Mutating an antibody Fv against a copper binding protein

The target, a copper binding protein from Candidatus Ishikawaella capsulata: MAYLTKEIYLMEVQSAIIVWCTVPDQATAEMLAKETLKEKITTCVTILPHVKSIYLWENNIVTSDELQMLFKGNACHQQELFKLIKKLHPYKLPEIFSILIDSGEAKYLTWLY

The starting Fv, numbered sequentially along each chain: VH: EVQLVESGGGLVQPGGSLRLSCAASGFTFSNKDMHWVRQAPGKGLEWVGLIDPSDGSTIYDPKFQDRATISADNSKNTAYLQMNSLRAEDTAVYYCARYRAVSLDYWGQGTLVTVSS VL: DIQMTQSPSSLSASVGDRVTITCRASRDIKNYLNWYQQKPGKAPKVLIYYAKKLEEGVPSRFSGSGSGTDYTLTISSLQPEDFATYYCLQNYDDLLTFGQGTKVEIK

A model of the two together, with the target as the first chain:
Amino acid sequence: MAYLTKEIYLMEVQSAIIVWCTVPDQATAEMLAKETLKEKITTCVTILPHVKSIYLWENNIVTSDELQMLFKGNACHQQELFKLIKKLHPYKLPEIFSILIDSGEAKYLTWLY
Amino acid sequence: EVQLVESGGGLVQPGGSLRLSCAASGFTFSNKDMHWVRQAPGKGLEWVGLIDPSDGSTIYDPKFQDRATISADNSKNTAYLQMNSLRAEDTAVYYCARYRAVSLDYWGQGTLVTVSS
Amino acid sequence: DIQMTQSPSSLSASVGDRVTITCRASRDIKNYLNWYQQKPGKAPKVLIYYAKKLEEGVPSRFSGSGSGTDYTLTISSLQPEDFATYYCLQNYDDLLTFGQGTKVEIK
């Protein structure tokens, strides 16, 4: 029991997440990707160009041209990642949330960790 | 409670060497670039170089490339600056600073190196 | 090597004045521009990062503006504690470059 308990304690459960964040332009996307990768709190950042955000604001439908960022990495870095993105983001209320990766190809998930 | 503490300053003769230390605490040392910046008395800030402690890679301002060496010891959370062939114009306060989030966000108090005969 | 030209080198102003300090880079630095304040005998302190972002705890009278090669630090209403030397820093490439500094003296 003690032997197994120590081994289980040292083998942390690994979870992968995708953090979603929209940004207004390519320069912001590249800066955020570079800085978050530099701190090693994300492993891979995918940038989807040419997205539109459509929403109600003060009773008007607003359309914004943006880019969608996907920060993929170990869930243990989630709070640091949120803080760094918020610190660098040009918006006062940026879109920042995470989605748990339920499953994936084993070698790819191991690389994300 | 990030802290950076430089040490190793003092009086050095021309042609001599210095080895400065920057002891870090309150953050993950191995994934933050550490920078050295100096300031001669009454003068502006001058960037010397940096180290990435995760892989030991370094970048220097060309004017120091041939006589400065920056290193790091992750087991001690400490960065070092070695400079050789010192001259009077190397008299300065030497700072270490942490790079994070597009800035040098924390600086040590500095250590004075005086090069005089 | 990116060169930074900061102006003016010094200025005198009264409490309440609007103060403007400029930096020009030798090429487009894509908003990778910091502003630092240094008081005598102290280490520099970051005020503004990424051209316009205000560091936490820095008074809102400080603001950054500009893009490309031309950047400005503005102090909207100078206070006695703003007596200091101000530096810009580019960190667009791997070789960081400070401006020469601007000494702000209170009349």
């Amino acid at each position: 029991m003690a032997y197994l308990t120590k081994e289980i304690y040292l083998m942390e459960v690994q979870s992968a997440i995708i953090v979603w964040c929209t940004v207004p332009d390519q320069a912001t996307a590249e800066m955020l990707a570079k800085e978050t990768l530099k701190e090693k709190i994300t492993t891979c950042v995918t940038i989807l160009p040419h997205v539109k955000s459509i929403y109600l604001w003060e009773n008007n439908i607003v359309t914004s041209d943006e880019l969608q960022m996907l920060f993929k990495g170990n869930a243990c870095h989630q709070q640091e990642l949120f803080k760094l993105i918020k610190k660098l983001h040009p918006y006062k209320l940026p879109e920042i949330f995470s989605i748990l990766i339920d499953s994936g190809e084993a070698k790819y998930l191991t690389w994300l960790y | 409670e990030v802290q950076l503490v430089e040490s190793g300053g003092g009086l050095v003769q021309p042609g001599g060497s210095l080895r400065l230390s920057c002891a870090a605490s309150g953050f993950t040392f191995s994934n933050k670039d550490m920078h050295w910046v100096r300031q001669a008395p009454g003068k502006g800030l001058e960037w010397v170089g940096l180290i990435d402690p995760s892989d030991g890679s370094t970048i220097y301002d060309p004017k120091f490339q041939d006589r400065a060496t920056i290193s790091a010891d992750n087991s001690k959370n400490t960065a070092y600056l070695q400079m050789n062939s010192l001259r009077a114009e190397d008299t300065a306060v030497y700072y270490c600073a942490r790079y994070r989030a597009v800035s040098l966000d924390y600086w040590g108090q500095g250590t004075l190196v005086t090069v005089s005969s | 090597d990116i060169q930074m030209t900061q102006s003016p080198s010094s200025l005198s102003a009264s409490v309440g004045d609007r103060v403007t300090i400029t930096c020009r880079a030798s090429r487009d630095i894509k908003n990778y521009l910091n502003w630092y304040q240094q008081k005598p005998g102290k280490a520099p302190k970051v005020l503004i990062y990424y051209a316009k972002k205000l560091e936490e705890g820095v008074p809102s009278r400080f603001s950054g503006s500009g893009s490309g090669t031309d950047y400005t630090l503005t102090i909207s209403s100078l206070q006695p504690e703003d007596f200091a030397t101000y530096y810009c820093l580019q960190n667009y490439d791997d070789l960081l470059t400070f401006g020469q500094g601007t000494k702000v003296e209170i009349k």

All structures and effects on binding described here are computed predictions, not laboratory measurements.

1. What does light-chain Y50V, in CDR-L2, do to the starting design? Predicted affinity falls sharply. The tyrosine lies against M31 on a target helix, whereas the valine mutant has no reliable placement. A short, branched side chain probably cannot replace the broad surface that a ring offers methionine.

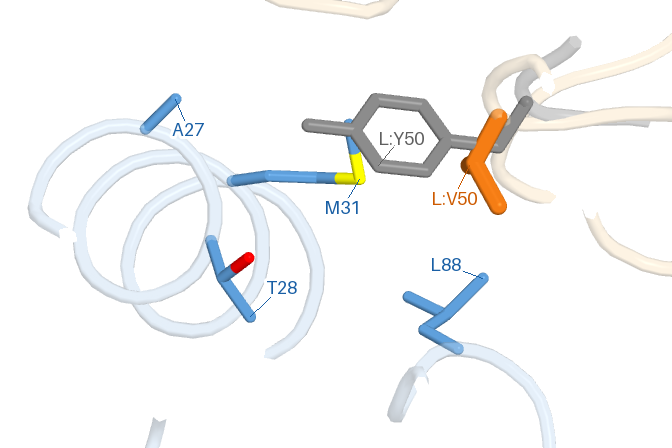
Light-chain Y50V is shown near target A27, T28, M31 and L88, with the old side chain gray, the new one orange and target residues blue. Throughout, dashed lines are the polar contacts of just the one model drawn; the text follows the consensus of the predictions, so the two can differ.

2. How does heavy-chain Y99D, in CDR-H3, compare with the starting design? It is predicted to bind far more weakly. The tyrosine hydrogen-bonds to target E35 and rests against E35 and K38. The mutant's pose is uncertain, but aspartate would remove the ring and bring negative charge near a glutamate.

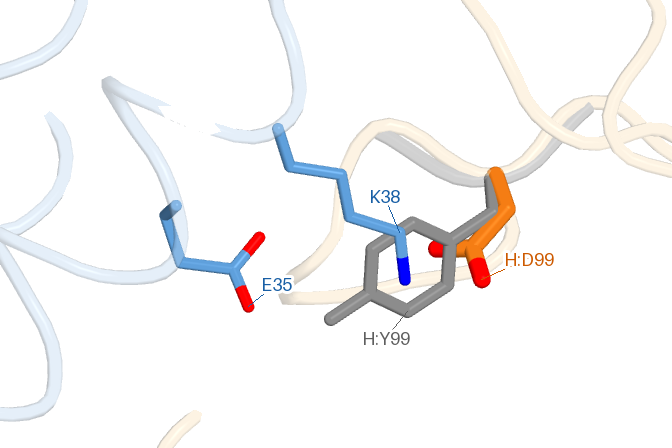
Heavy-chain Y99D is overlaid on the earlier design's pose, beside target E35 and K38.

3. What follows from heavy-chain R100V, also in CDR-H3? The mutation is expected to reduce affinity greatly, leaving the starting design as the running best. Arginine lies along target E39 and forms a salt bridge with it. No dependable complex emerges with valine, which may be too short to reach this surface.

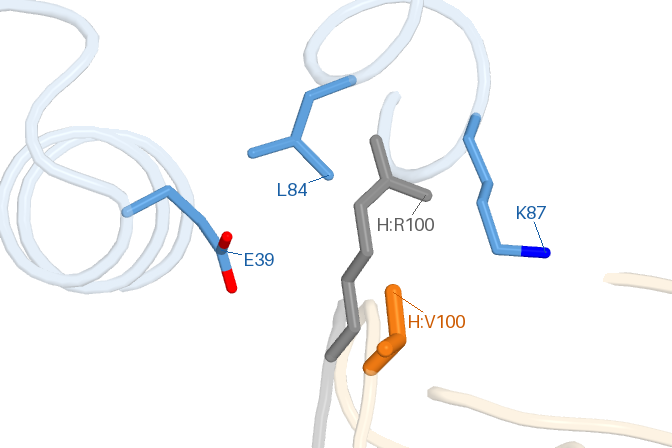
Heavy-chain R100V is shown with target E39, L84 and K87.

4. How does heavy-chain N31K, in CDR-H1, fare? It is expected to enhance affinity and becomes the running best. Asparagine touches target E39 and hydrogen-bonds to its backbone, while lysine bonds to target H77 instead. Neighboring heavy-chain K32 gains salt bridges with target E39 and E80, which plausibly outweigh a new close approach between the positive charges of heavy-chain R100 and target K87.

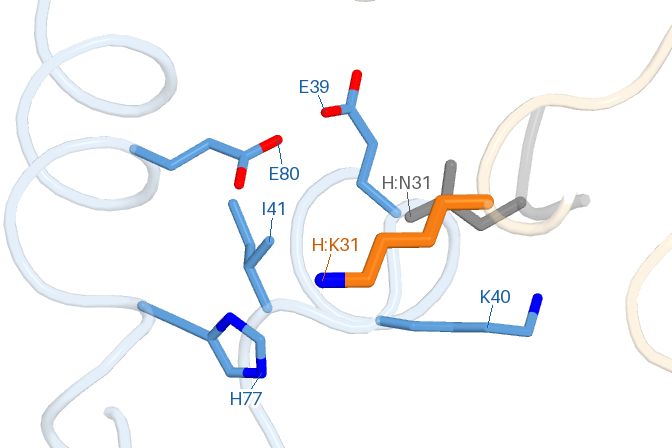
Heavy-chain N31K is shown with target E39, K40, I41, H77 and E80.

5. What happens when light-chain Y32N is introduced in CDR-L1? The mutant is far inferior to the running best by the score. Like light-chain Y50, this tyrosine leans on target M31, and without it the Fv cannot be placed with confidence. Small, polar asparagine is probably a poor partner for methionine.

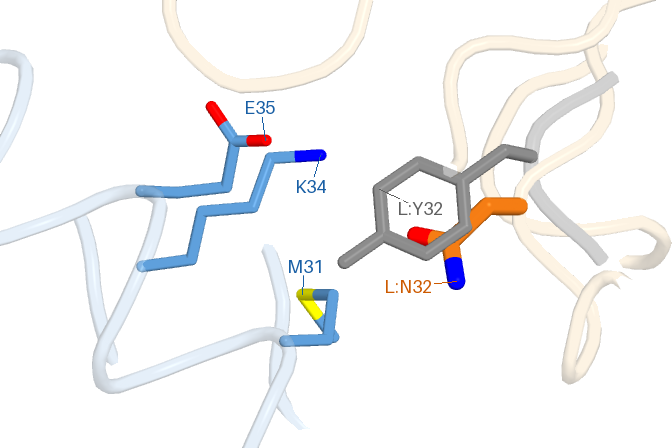
Light-chain Y32N is shown with target M31, K34 and E35.

6. What is the effect of heavy-chain D33E, in CDR-H1? Predicted affinity is essentially unchanged, so the running best stands. Both acids form a salt bridge with target K38, whose flexible side chain can presumably accommodate either length.

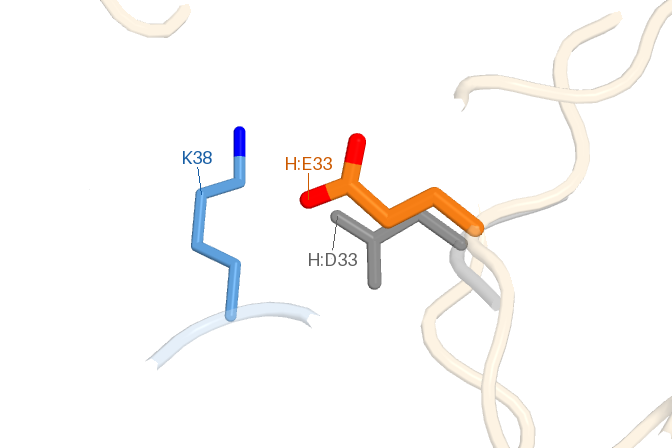
Heavy-chain D33E is shown beside target K38.

7. What about heavy-chain K32D, one position earlier? Predicted affinity drops steeply. The lysine rests against target E39 and pairs with both E39 and E80. The mutant has no trustworthy pose, but reversing the charge would be expected to turn attraction into repulsion.

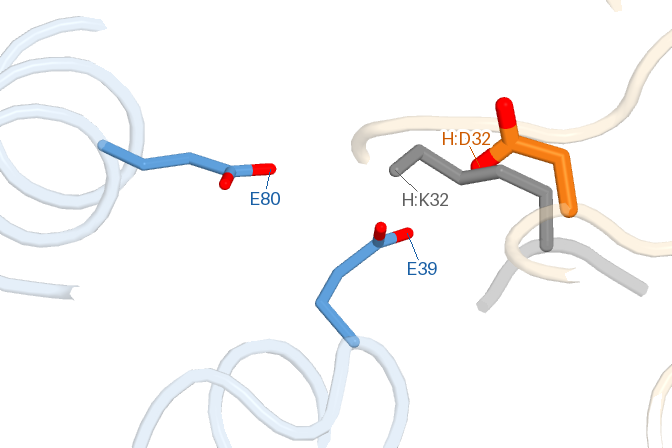
Heavy-chain K32D is shown with target E39 and E80.

8. How does light-chain K53Y, in CDR-L2, measure up? It is predicted to bind more weakly and is set aside. Lysine touches target L88 and hydrogen-bonds to the backbone of H89. Tyrosine bonds to the L88 backbone instead and lies against L88 and P90. These contacts do not clearly explain the decline, though the large ring may fit awkwardly where the helix gives way to a loop.

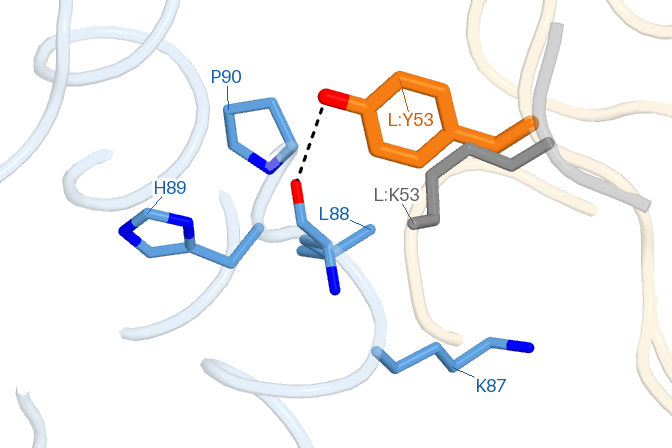
Light-chain K53Y is shown with target K87, L88, H89 and P90.

9. What comes of heavy-chain Y99H/A101F, both in CDR-H3? The pair is expected to reduce affinity severely. In the running best, the tyrosine engages target E35 and K38, while the alanine nestles against target K87 and L88 and bonds through its backbone to E39. The mutant's placement is unreliable. Histidine may fall short of tyrosine's reach, or phenylalanine may crowd the helix, but the effects cannot be separated.

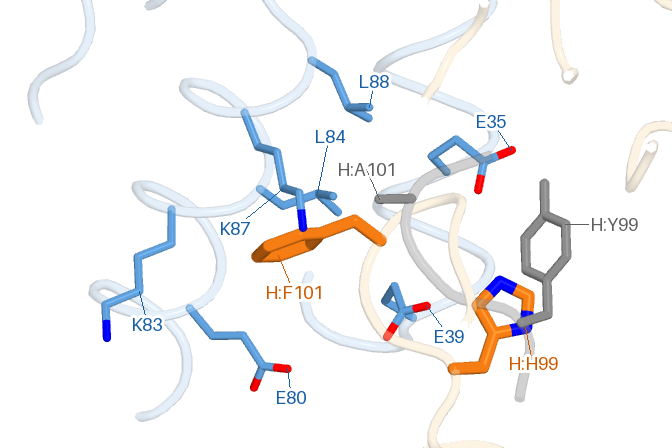
Heavy-chain Y99H/A101F is shown with target E35, E39, K87, L88 and nearby residues.

10. How does light-chain Y50D/Y92F, spanning CDR-L2 and CDR-L3, perform? It is far inferior by the score. Light-chain Y50 covers target M31, whereas light-chain Y92 only grazes target K34, and the mutant yields no credible pose. The earlier valine result makes loss of the ring at position 50 the likelier cause, although this pair alone cannot establish that.

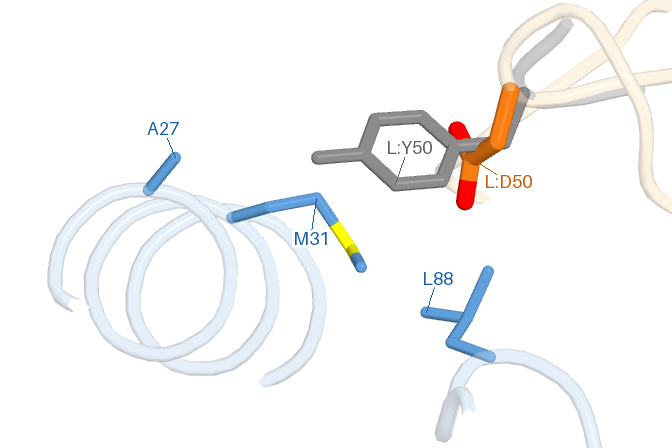
Light-chain Y50D is overlaid on the earlier design's pose, near target A27, M31 and L88.

11. What does light-chain Y49F/K53H, in the framework and adjoining CDR-L2, do? Predicted affinity holds about level, and the pair is not kept. Phenylalanine preserves packing against target K87 and L88 but lacks tyrosine's hydrogen bond to the K87 backbone. Histidine replaces lysine's L88 packing and H89 backbone bond with a bond to the target's L88 backbone. Heavy-chain K31 also loses its bond to target H77. The lost bonds appear dispensable, at least in this combination.

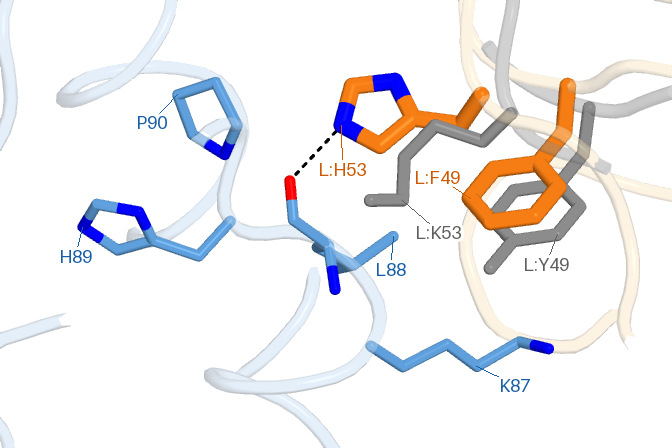
Light-chain Y49F/K53H is shown with target K87, L88, H89 and P90.

12. What results from heavy-chain D55N/V102T, in CDR-H2 and CDR-H3? Predicted affinity rises, and both mutations enter the running best. Position 55 makes no lasting target contact as either residue. Threonine keeps valine's packing against target M31 and E35 and its backbone bond to E35, but no longer touches L88. The contacts do not account for the gain, and neither mutation can be credited alone.

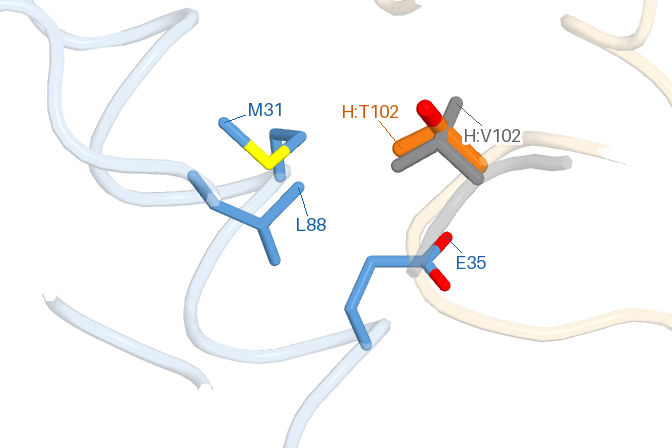
Heavy-chain V102T is shown with target M31, E35 and L88.

13. How does heavy-chain R100Y, in CDR-H3, compare with this running best? It is predicted to bind more tightly and is carried forward. Arginine forms a salt bridge with target E39 but sits near the like charge of target K87. Tyrosine gives up the bridge and lies against E39, L84 and K87. Broader packing and relief of repulsion probably outweigh the loss, suggesting that valine lacked reach more than charge.

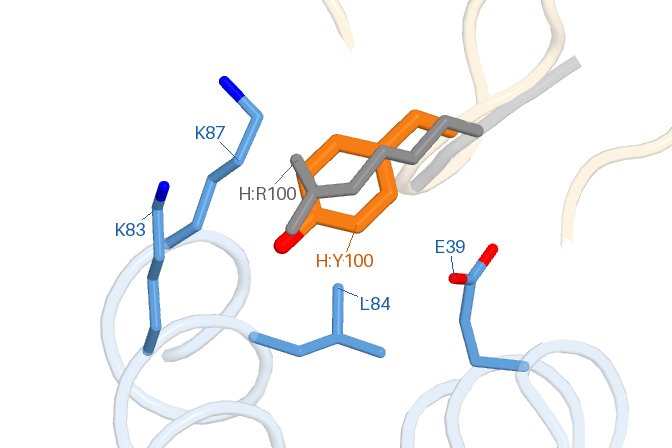
Heavy-chain R100Y is shown with target E39, K83, L84 and K87.

14. What does light-chain Y92F, in CDR-L3, do by itself? It roughly ties with the running best by the score and is not adopted. The hydrogen bond to target K34 comes from this residue's backbone, so it survives removal of the hydroxyl. This supports light-chain Y50D as the damaging half of mutant 10, though the background now differs.

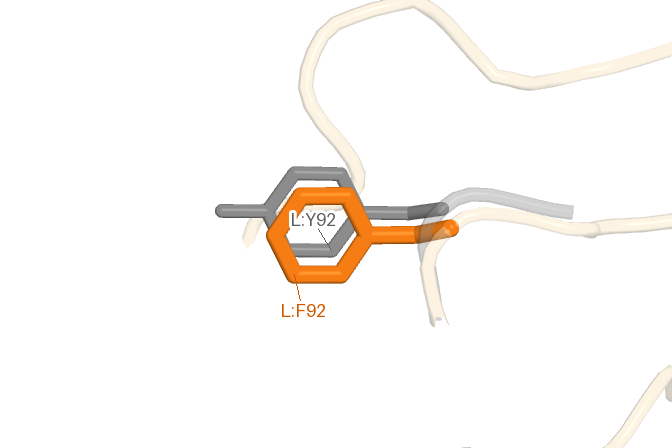
Light-chain Y92F is shown with no target residue close enough to be drawn.

15. How does heavy-chain S54L, in CDR-H2, turn out? Predicted affinity barely moves, so serine stays. Serine both touches and hydrogen-bonds to K40 in a target loop, while leucine only packs against it. Either the bond contributes little or nonpolar contact makes up for it.

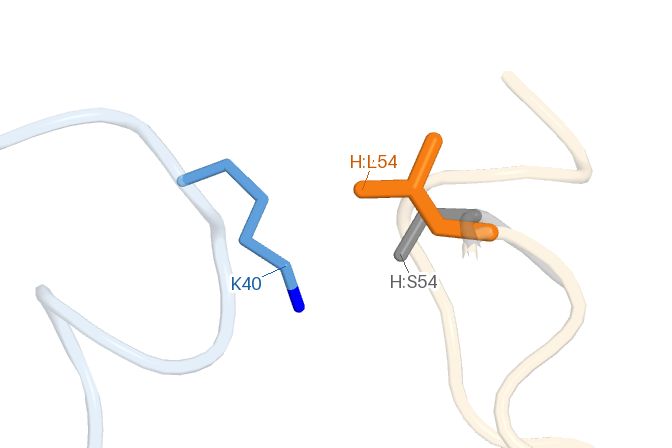
Heavy-chain S54L is shown beside target K40.

16. What is the outcome of light-chain K30V/L96Y, in CDR-L1 and CDR-L3? The mutant is predicted to bind about as tightly as the running best, which is retained. Neither original residue contacts the target steadily. Valine just brushes target A27, tyrosine finds no stable partner, and light-chain Y92 loses its backbone bond to target K34. These positions seem peripheral.

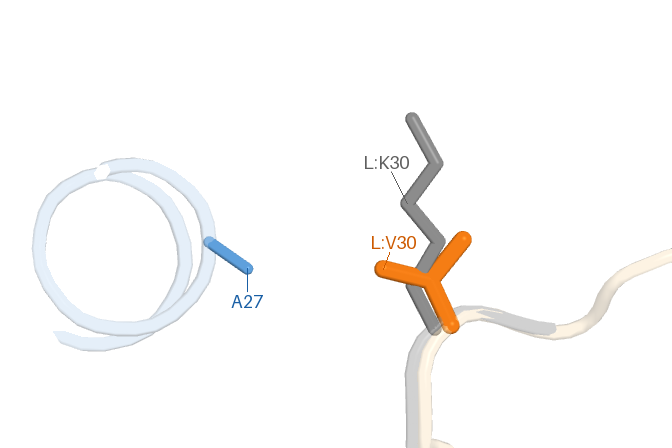
Light-chain K30V is shown near target A27.

17. What happens with heavy-chain D33E/Y100H, in CDR-H1 and CDR-H3? Predicted affinity stays much the same, and neither mutation is kept. Glutamate preserves the salt bridge with target K38. Histidine retains tyrosine's packing against target E39 and K87, loses L84 and adds a hydrogen bond to E39. Heavy-chain A101 gains a backbone bond to target E39, while heavy-chain S54 stops packing against target K40. The gains and losses plausibly cancel.

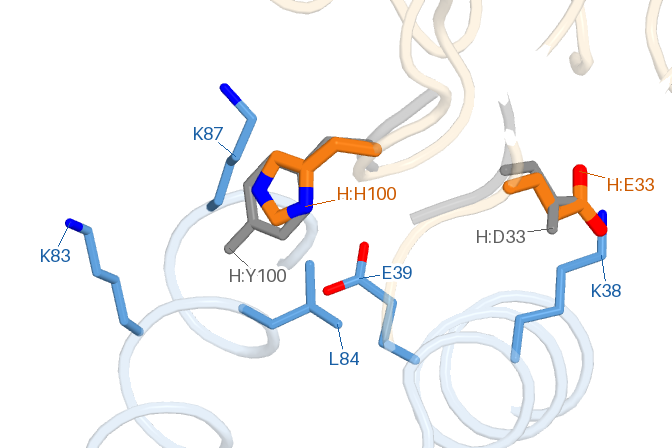
Heavy-chain D33E/Y100H is shown with target K38, E39, K83, L84 and K87.

The best design overall is mutant 13, carrying heavy-chain N31K/D55N/R100Y/V102T and the original light chain. It has a confidently modelled interface and is predicted to bind far more tightly than the starting design.

Its sequence is: VH: EVQLVESGGGLVQPGGSLRLSCAASGFTFSKKDMHWVRQAPGKGLEWVGLIDPSNGSTIYDPKFQDRATISADNSKNTAYLQMNSLRAEDTAVYYCARYYATSLDYWGQGTLVTVSS VL: DIQMTQSPSSLSASVGDRVTITCRASRDIKNYLNWYQQKPGKAPKVLIYYAKKLEEGVPSRFSGSGSGTDYTLTISSLQPEDFATYYCLQNYDDLLTFGQGTKVEIK

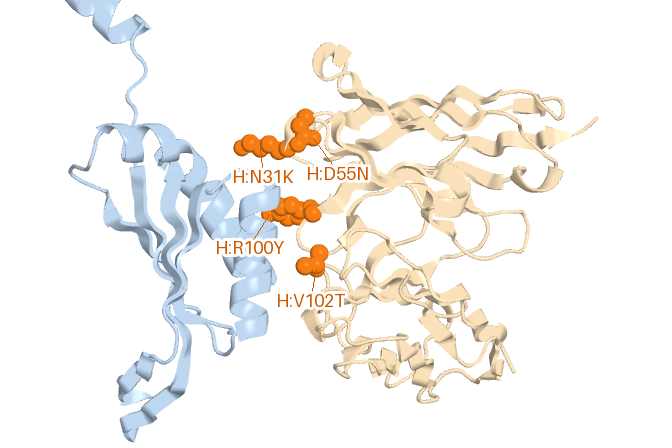
The final complex is shown with the target pale blue, the binder pale orange and side chains that differ from the start as orange spheres.

What does this target want from a binder? The predictions favor aromatic rings against its helices: light-chain Y32 and Y50 on target M31, heavy-chain Y99 on target E35 and K38, and light-chain Y49 on target K87 and L88. Heavy-chain position 100 does better with tyrosine than with arginine beside target E39, L84 and K87. Histidine there, and phenylalanine at light-chain 49, appear tolerated within the pairs tried. Small heavy-chain A101 and T102 complete the packing.

They also favor complementary charges. In the final model, heavy-chain K31 and K32 pair with target E80 and E39, respectively, and either acid at heavy-chain 33 suits target K38. Heavy-chain D52 meets target K40 and light-chain E55 meets target K87, though neither was varied. Heavy-chain 54 and light-chain 30, 92 and 96 look more permissive.

The predictions argue against small replacements for light-chain Y32 and Y50 or heavy-chain Y99, valine at heavy-chain 100, an acid at heavy-chain 32, tyrosine at light-chain 53, and the heavy-chain Y99H/A101F combination.